The target is a DUF4280 domain-containing protein from Polyangiaceae.

Target sequence: MPCLVVHGARLRCSQGTSQATLTVLPSSEARGDEQPAATVMDHKPLLNVATFGMCQTQANPQVASATAAAQGVLTPMPCVPLVTAPWSPGASFVKVGQHAALTADSTCTCQWTGTVEVVDPGSVIEVE

Starting nanobody, numbered sequentially along the chain: EVQLVESGGGLVQAGGSLRLSCVASGIILKNRRIAWYRQPPGNERDWVATILGGLTYYADSVKGRFTVSRDNAKNTLYLQMNSLEPEDTATYYCWDIELNIWGQGTLVTVSS

Predicted structure:
Amino acid sequence: MPCLVVHGARLRCSQGTSQATLTVLPSSEARGDEQPAATVMDHKPLLNVATFGMCQTQANPQVASATAAAQGVLTPMPCVPLVTAPWSPGASFVKVGQHAALTADSTCTCQWTGTVEVVDPGSVIEVE
Amino acid sequence: EVQLVESGGGLVQAGGSLRLSCVASGIILKNRRIAWYRQPPGNERDWVATILGGLTYYADSVKGRFTVSRDNAKNTLYLQMNSLEPEDTATYYCWDIELNIWGQGTLVTVSS
């Protein structure tokens, strides 16, 4: 059973140069005595999913443009993780609020086809 | 000691504009990940925008109407709010995401 993902989890993008930390927005339900649990909806660029450093794929128009200007030498550009769809799959039986909990097996995809995955869920709590 | 202080809120008519300020002390804002969020009266918190370095991202509900900017010399973050609607009525906070700190907030009331 995969582990529950919490605030502070470490993430990786297949097209990025560095890991990012998952941020879960503070709420009154968090109570402050444990790390807030993430949901499949915690994919907002720069808010929940920061930057993965530089983006290395020419599927990203900024990378393609910079690479063309550099005479075909791959020129990475700053990552903005444009993730428009929720993480999948979520936990089958565990919800946080109205959304499925995020698990260590969950992935999402940025608009430029980078796969975002959980490297360290930040918890040892197993969920279904 | 790190502090963030929001200001610039007030009463404004629908269609009007306001600019909010977030002044930081004890940290340098230049490369920090800072969000604006808001709490409407009696409702759940609502993300508005995030800035990281030269990158900004906005919630769909405010995109095109609100602009985040930073004045590094004054160590101050701004939220320029245009075309205000009654649904924008809320207390607005700036939030340093990594440090998990925010100020006391500034109230914006938009009358119809």

All structures and binding effects here are computed estimates, and none has been tested by experiment.

Does Y57R hurt the nanobody's binding? Prediction: Yes, it hurts. In the parent sequence, Y57 of CDR2 rests against the target's P45, L46 and L82, while the mutant finds no reliable pose. A charged side chain is probably a poor partner for this nonpolar patch.

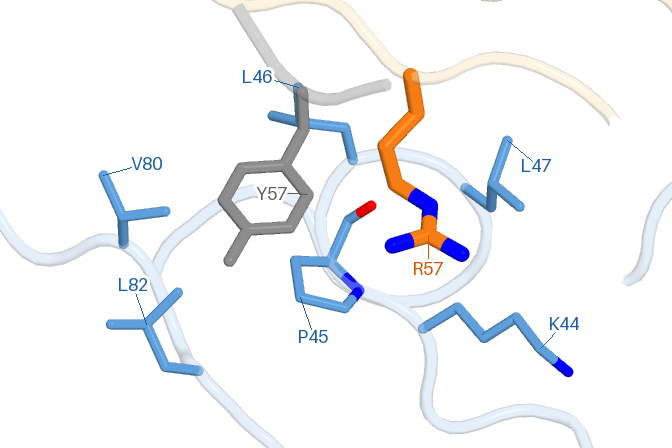
Y57R near target P45, L46 and L82, with the old side chain gray, the new one orange and target residues blue. Throughout, dashed lines are the polar contacts of just the one model drawn; the text follows the consensus of the predictions, so the two can differ.

Is R33W an improvement or a regression? Prediction: Neither; it performs on par, and the parent sequence stays. R33, in CDR1, hydrogen-bonds to target T23 and the L46 backbone and touches A50. Tryptophan instead lies against target L46, T51 and V80 in a different pose, where its broad ring may compensate for the lost bonds.

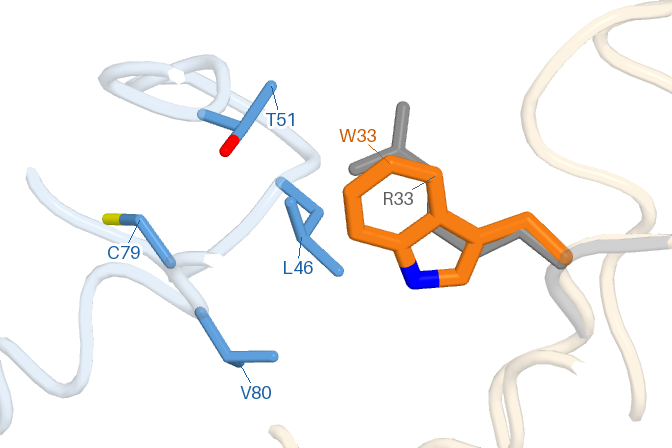
R33W near target L46, T51 and V80, with the old binder laid onto the new pose.

Does binding rise after L52I? Prediction: No, it stays flat, so L52 remains. Either isomer at this CDR2 position meets target L46. Elsewhere, the binder's framework residue Y37 gains target L47 and R33 loses target A50, with no apparent net effect.

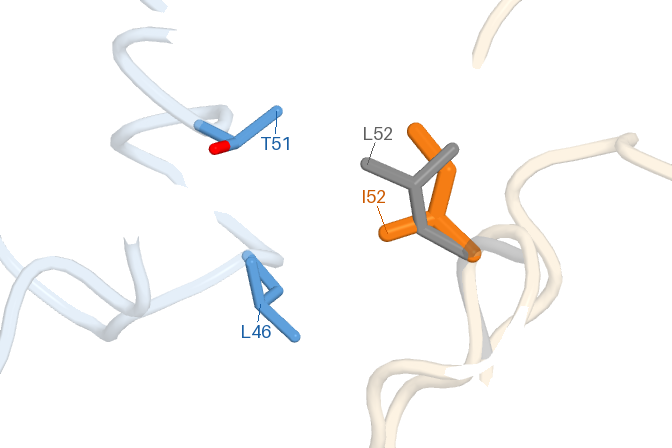
L52I beside target L46 and T51.

Does R33L weaken binding? Prediction: Yes, it does. Arginine's hydrogen bonds to target T23 and L46 give way to an uncertain pose. Leucine cannot form those bonds and presumably offers too little surface to compensate as tryptophan might.

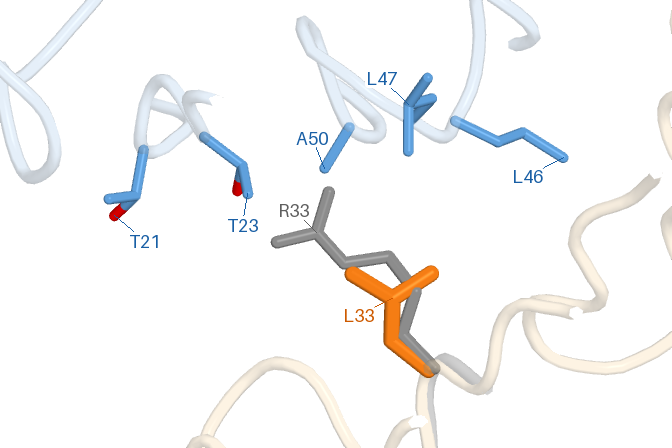
R33L near target T23, L46 and A50, with the mutant laid onto the earlier pose.

Is L52F+I97T a step forward or back? Prediction: A step back. In the parent sequence, L52 contacts target L46 and I97 of CDR3 contacts target T23, but the mutant cannot be placed with confidence. The larger ring could crowd L46, or threonine could supply too little nonpolar surface; the pair does not tell us which.

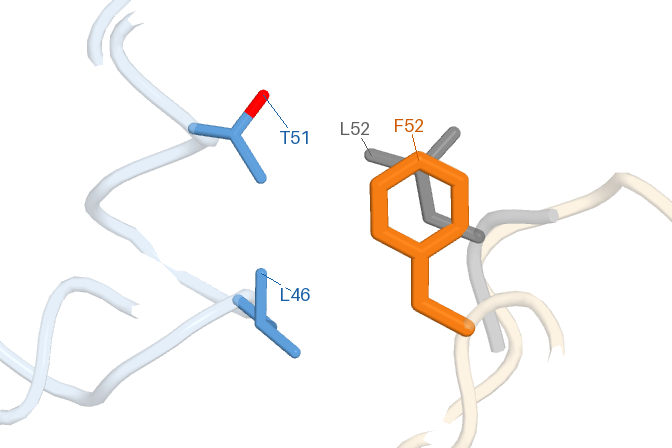
L52F beside target L46 and T51.

Does binding increase with Y58A? Prediction: Yes, it rises, and this mutant becomes the parent sequence. Neither tyrosine nor alanine at this CDR2 position touches the target consistently. Binder Y37 gains target L47, binder L55 gains target L46, and R33 loses target A50. L52I produced similar shifts without benefit, so the effect is probably indirect and the contacts do not fully explain it.

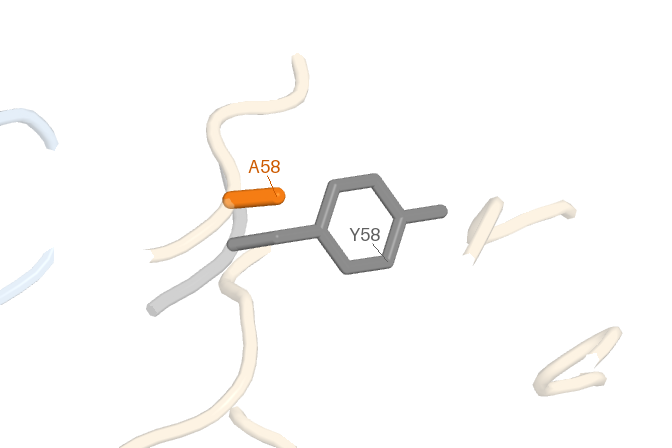
Y58A, with no target residue close enough to be drawn.

Does R33E+Y57L hurt binding? Prediction: Yes, severely. R33 was bonding to target T23 and L46, and Y57 was covering target P45, L46, V80 and L82; now no dependable pose emerges. Glutamate reverses the charge and cannot donate arginine's hydrogen bonds, a plausible cause, though leucine may share the blame.

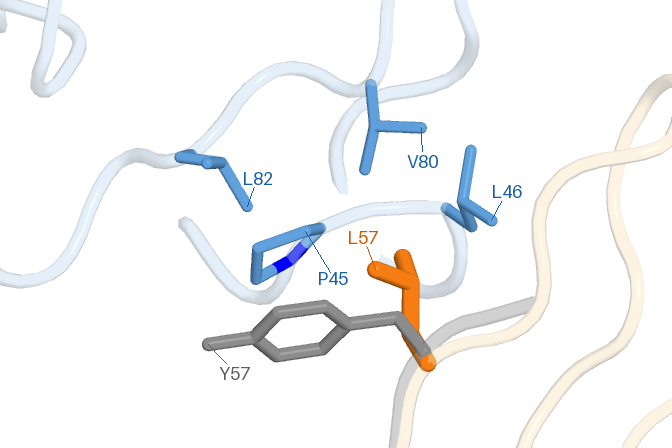
Y57L near target P45, L46, V80 and L82, with the mutant laid onto the earlier pose.

Is Y57M+I97Q an improvement or a regression? Prediction: A large regression. The parent sequence sets Y57 on the target patch around P45 and L46, and I97 against target T23, whereas the mutant's placement is uncertain. One mutation introduces a flexible chain and the other a polar amide, and their effects cannot be separated.

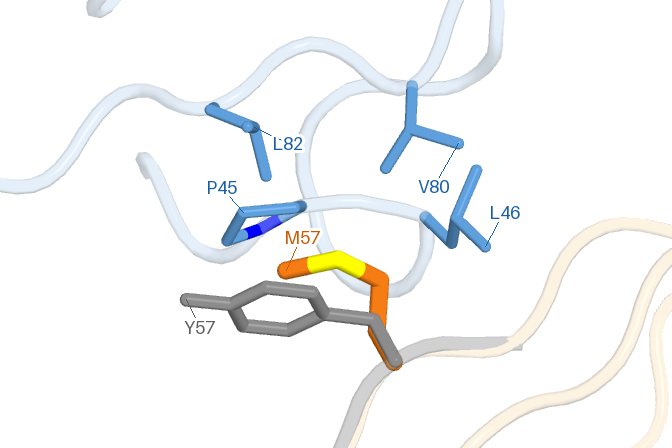
Y57M near target P45, L46, V80 and L82, with the mutant laid onto the earlier pose.

Does binding rise after T56S+Y57A? Prediction: Yes, it rises, and both mutations enter the parent sequence. In CDR2, T56 only grazed target L46, and serine grazes L46 and V80. A57 keeps target P45 and L46 but gives up V80 and L82. Meanwhile, the binder's framework W47 gains target P45 and L52 regains target L46, although Y37 loses target L25. Less bulk may let the neighbors settle closer, but this pair alone cannot assign the credit.

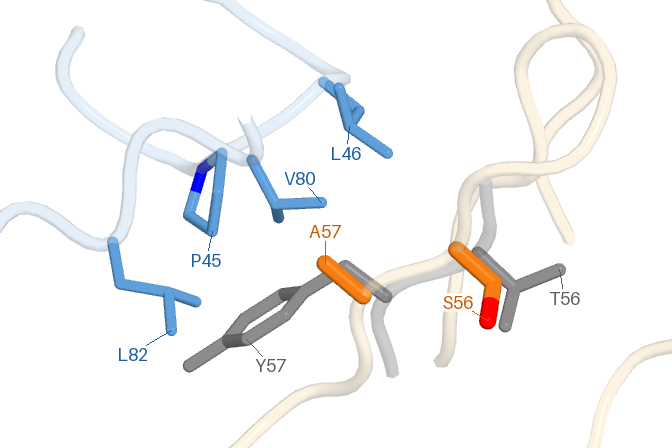
T56S+Y57A near target P45, L46, V80 and L82.

Does N100Y harm binding? Prediction: Yes, it does. N100, in CDR3, rests on target P26. Tyrosine keeps that contact, reaches target H7 and hydrogen-bonds to the target's V24 backbone. Binder Y37 also gains target L25 and P26, and binder R45 bonds to the P26 backbone. In CDR2, however, L52 loses target L46 and L55 loses target T51. The new contacts may come at the expense of a more valuable fit there.

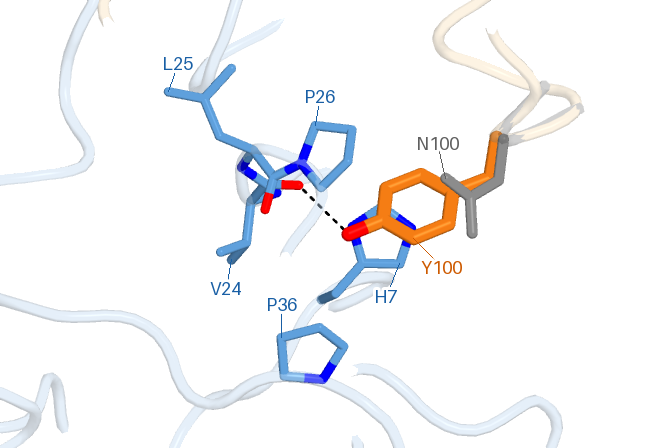
N100Y near target H7, V24 and P26, with the old binder laid onto the new pose.

Is W95L a gain or a loss for binding? Prediction: A large gain, and it joins the parent sequence. W95 of CDR3 lies against target L25 and P26, while leucine retains only L25. The shrinking contact does not itself explain the benefit, but a smaller, still hydrophobic side chain may fit more comfortably here than a rigid double ring.

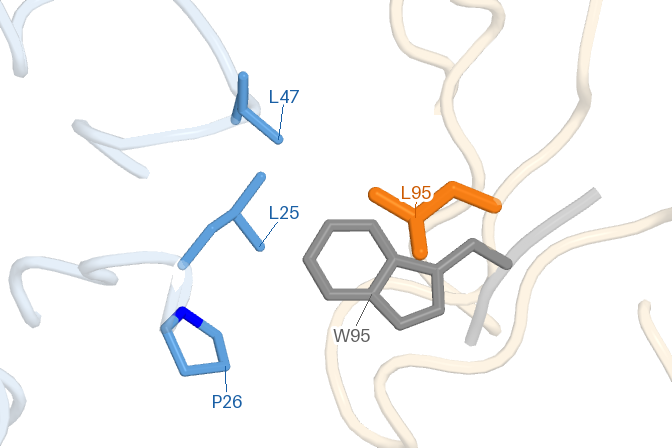
W95L near target L25, P26 and L47.

Does binding climb after A57L? Prediction: No, it falls sharply. Alanine touches target P45 and L46, whereas leucine touches P45 and L82. The binder's framework suffers too: Y37 loses target L47, and W47 loses target K44 and P45. The added bulk appears to hold this face of the nanobody away from the target loop.

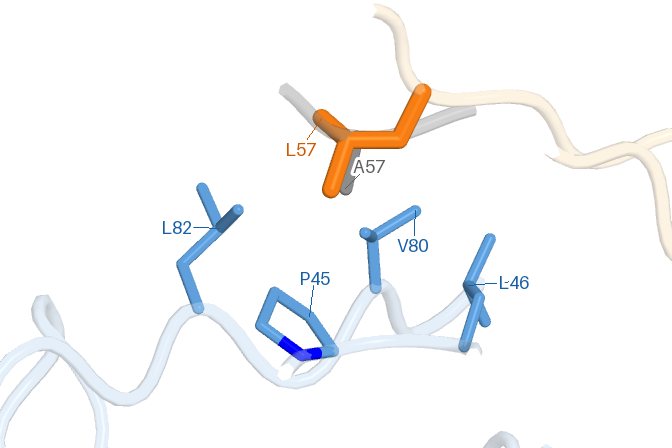
A57L near target P45, L46 and L82.

Does L55Y hurt binding? Prediction: Yes, it hurts. L55, in CDR2, sits against target V80, and tyrosine keeps V80 while extending to P78. The contacts show no obvious penalty, though a compact aliphatic group may suit this spot better than a ring.

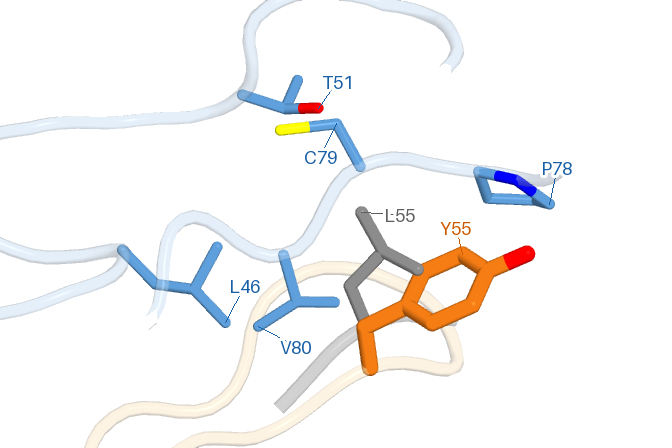
L55Y near target P78 and V80.

Is T50G an improvement or a regression? Prediction: A large regression. T50 of CDR2 presses against target L46, which glycine scarcely reaches. Binder R33 now leans on L46 but loses its hydrogen bond to that residue's backbone. Threonine thus seems both to fill space beside L46 and to help position the arginine.

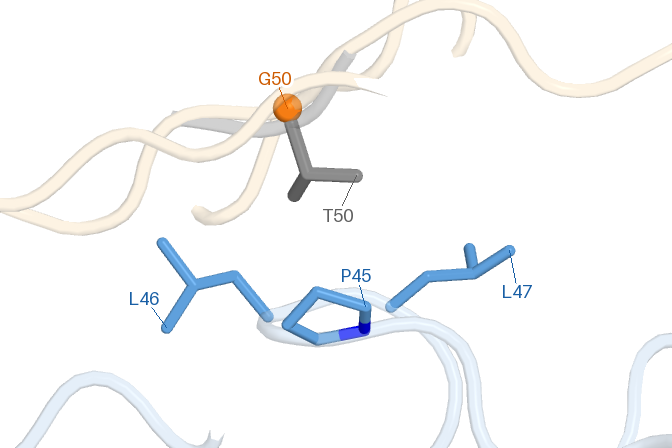
T50G near target P45, L46 and L47.

Does binding rise when S56T restores the original residue? Prediction: No, it stays flat, and S56 is kept. Both side chains merely brush target L46 and V80. The methyl group seems unimportant, which points to Y57A as the source of the earlier pair's benefit.

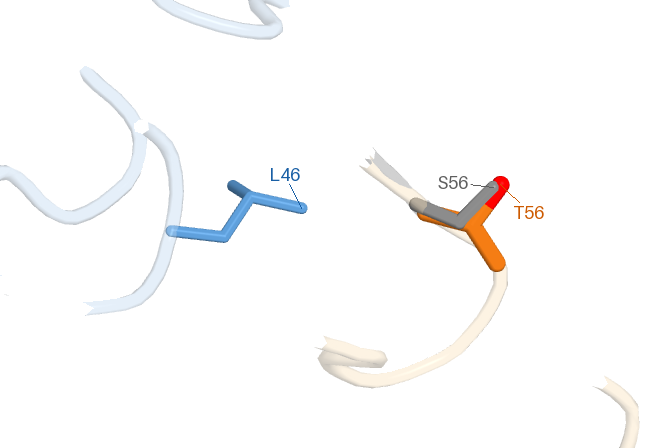
S56T beside target L46.

Does R33A+T50Y impair binding? Prediction: Yes, greatly. In the parent sequence, R33 bonds to target T23 and the backbone of L46 and L47, while T50 contacts L46. The mutant has no trustworthy pose. Alanine cannot make those bonds and tyrosine may overfill threonine's space, so either could be responsible.

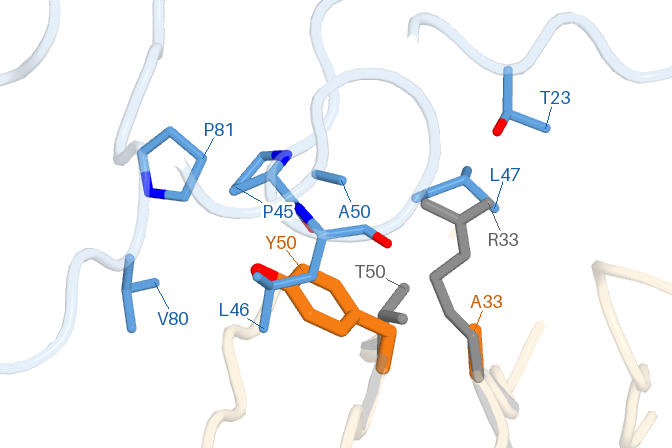
R33A+T50Y near target T23, L46 and L47, with the mutant laid onto the earlier pose.

Is L55W better or worse than the parent sequence? Prediction: Far worse. Like tyrosine, tryptophan adds target P78 to leucine's contact with V80. The larger ring carries the larger penalty, which suggests limited room, although the contacts alone do not show it.

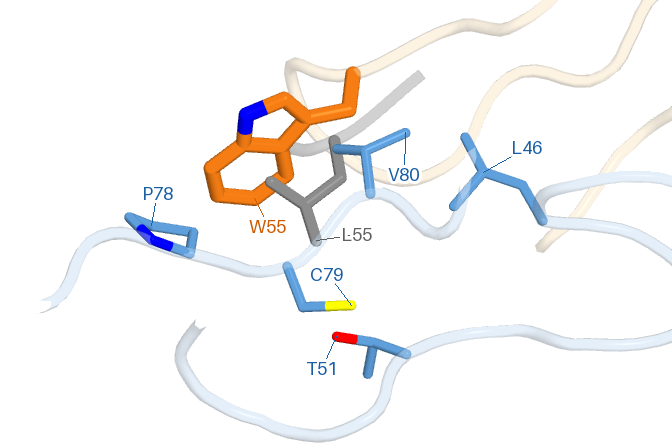
L55W near target P78 and V80.

Does binding rise after A57Y? Prediction: No, it falls steeply. The restored tyrosine keeps alanine's contacts with target P45 and L46 and adds L82, but binder W47 loses target P45, as it did with A57L. This reversal isolates position 57 and supports the inference that a small residue there lets the framework approach.

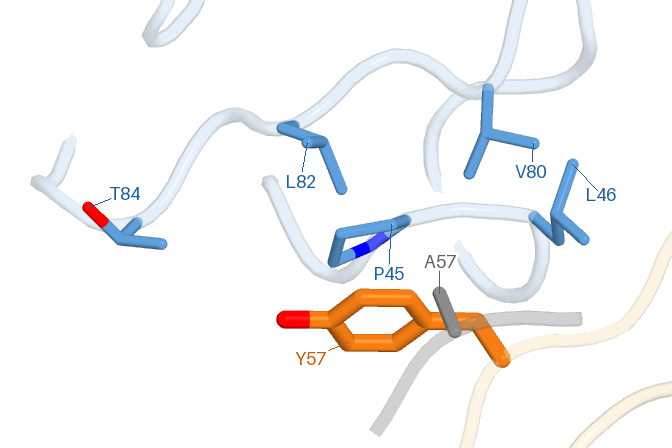
A57Y near target P45, L46 and L82.

Does A35V hurt binding? Prediction: Yes, it hurts, so A35 stays. This CDR1 alanine only skims target L47, and valine meets it fully. In CDR3, I97 gains target T23 and L25, but L95 loses L25. The extra bulk may disturb the fit of L95 and cost more than it adds.

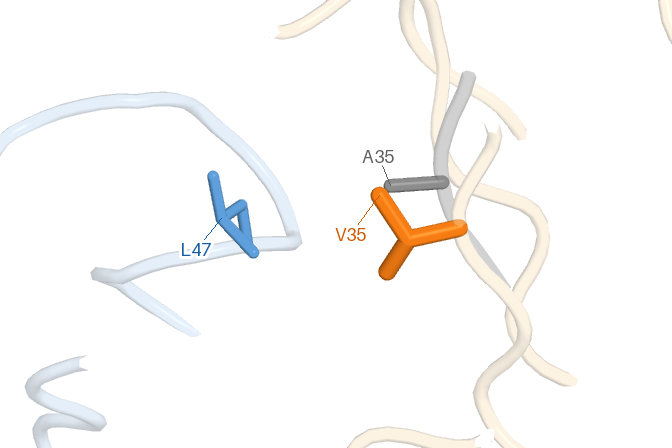
A35V beside target L47.

The best design overall carries T56S+Y57A+Y58A+W95L. It is predicted to bind far better than the starting nanobody, and its interface is modeled with confidence.

Final sequence: EVQLVESGGGLVQAGGSLRLSCVASGIILKNRRIAWYRQPPGNERDWVATILGGLSAAADSVKGRFTVSRDNAKNTLYLQMNSLEPEDTATYYCLDIELNIWGQGTLVTVSS

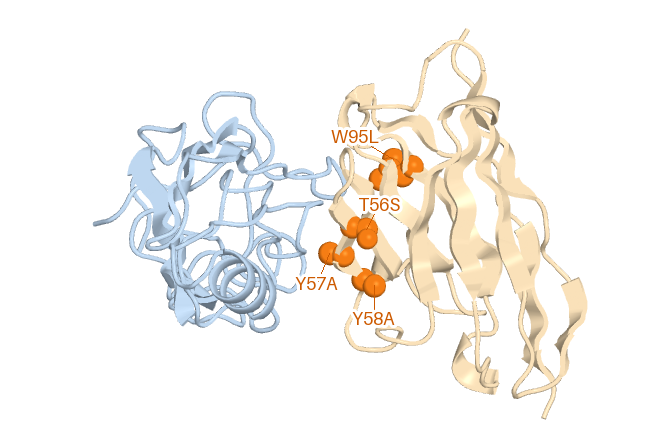
The final complex, with the target pale blue, the binder pale orange and the side chains that differ from the start as orange spheres.

What, then, does this target want from a binder? The predictions favor a close, mostly nonpolar fit around its P45, L46 and L47 loop, flanked by L25 and P26 on one side and V80 on the other. Binder R33 supplies the hydrogen bonds, to target T23 and the backbone of L46 and L47; tryptophan holds level there only in a different pose. Target L46 is best met by threonine at binder position 50 and leucine or isoleucine at 52. In the framework, Y37 covers target L25 and L47, and W47 covers target K44, P45 and L47. In CDR3, L95 meets target L25, I97 meets L47 and N100 meets P26.

Elsewhere the models favor modest size: alanine at binder positions 35, 57 and 58, leucine at 55 and 95, and either serine or threonine at 56. They argue against rings at 55, tyrosine at 100, bulk or charge at 57, leucine at 33 and glycine at 50. Above all, they discourage enlarging a side chain just to reach another target residue, since the added contact often comes with a poorer fit for the rest of the interface.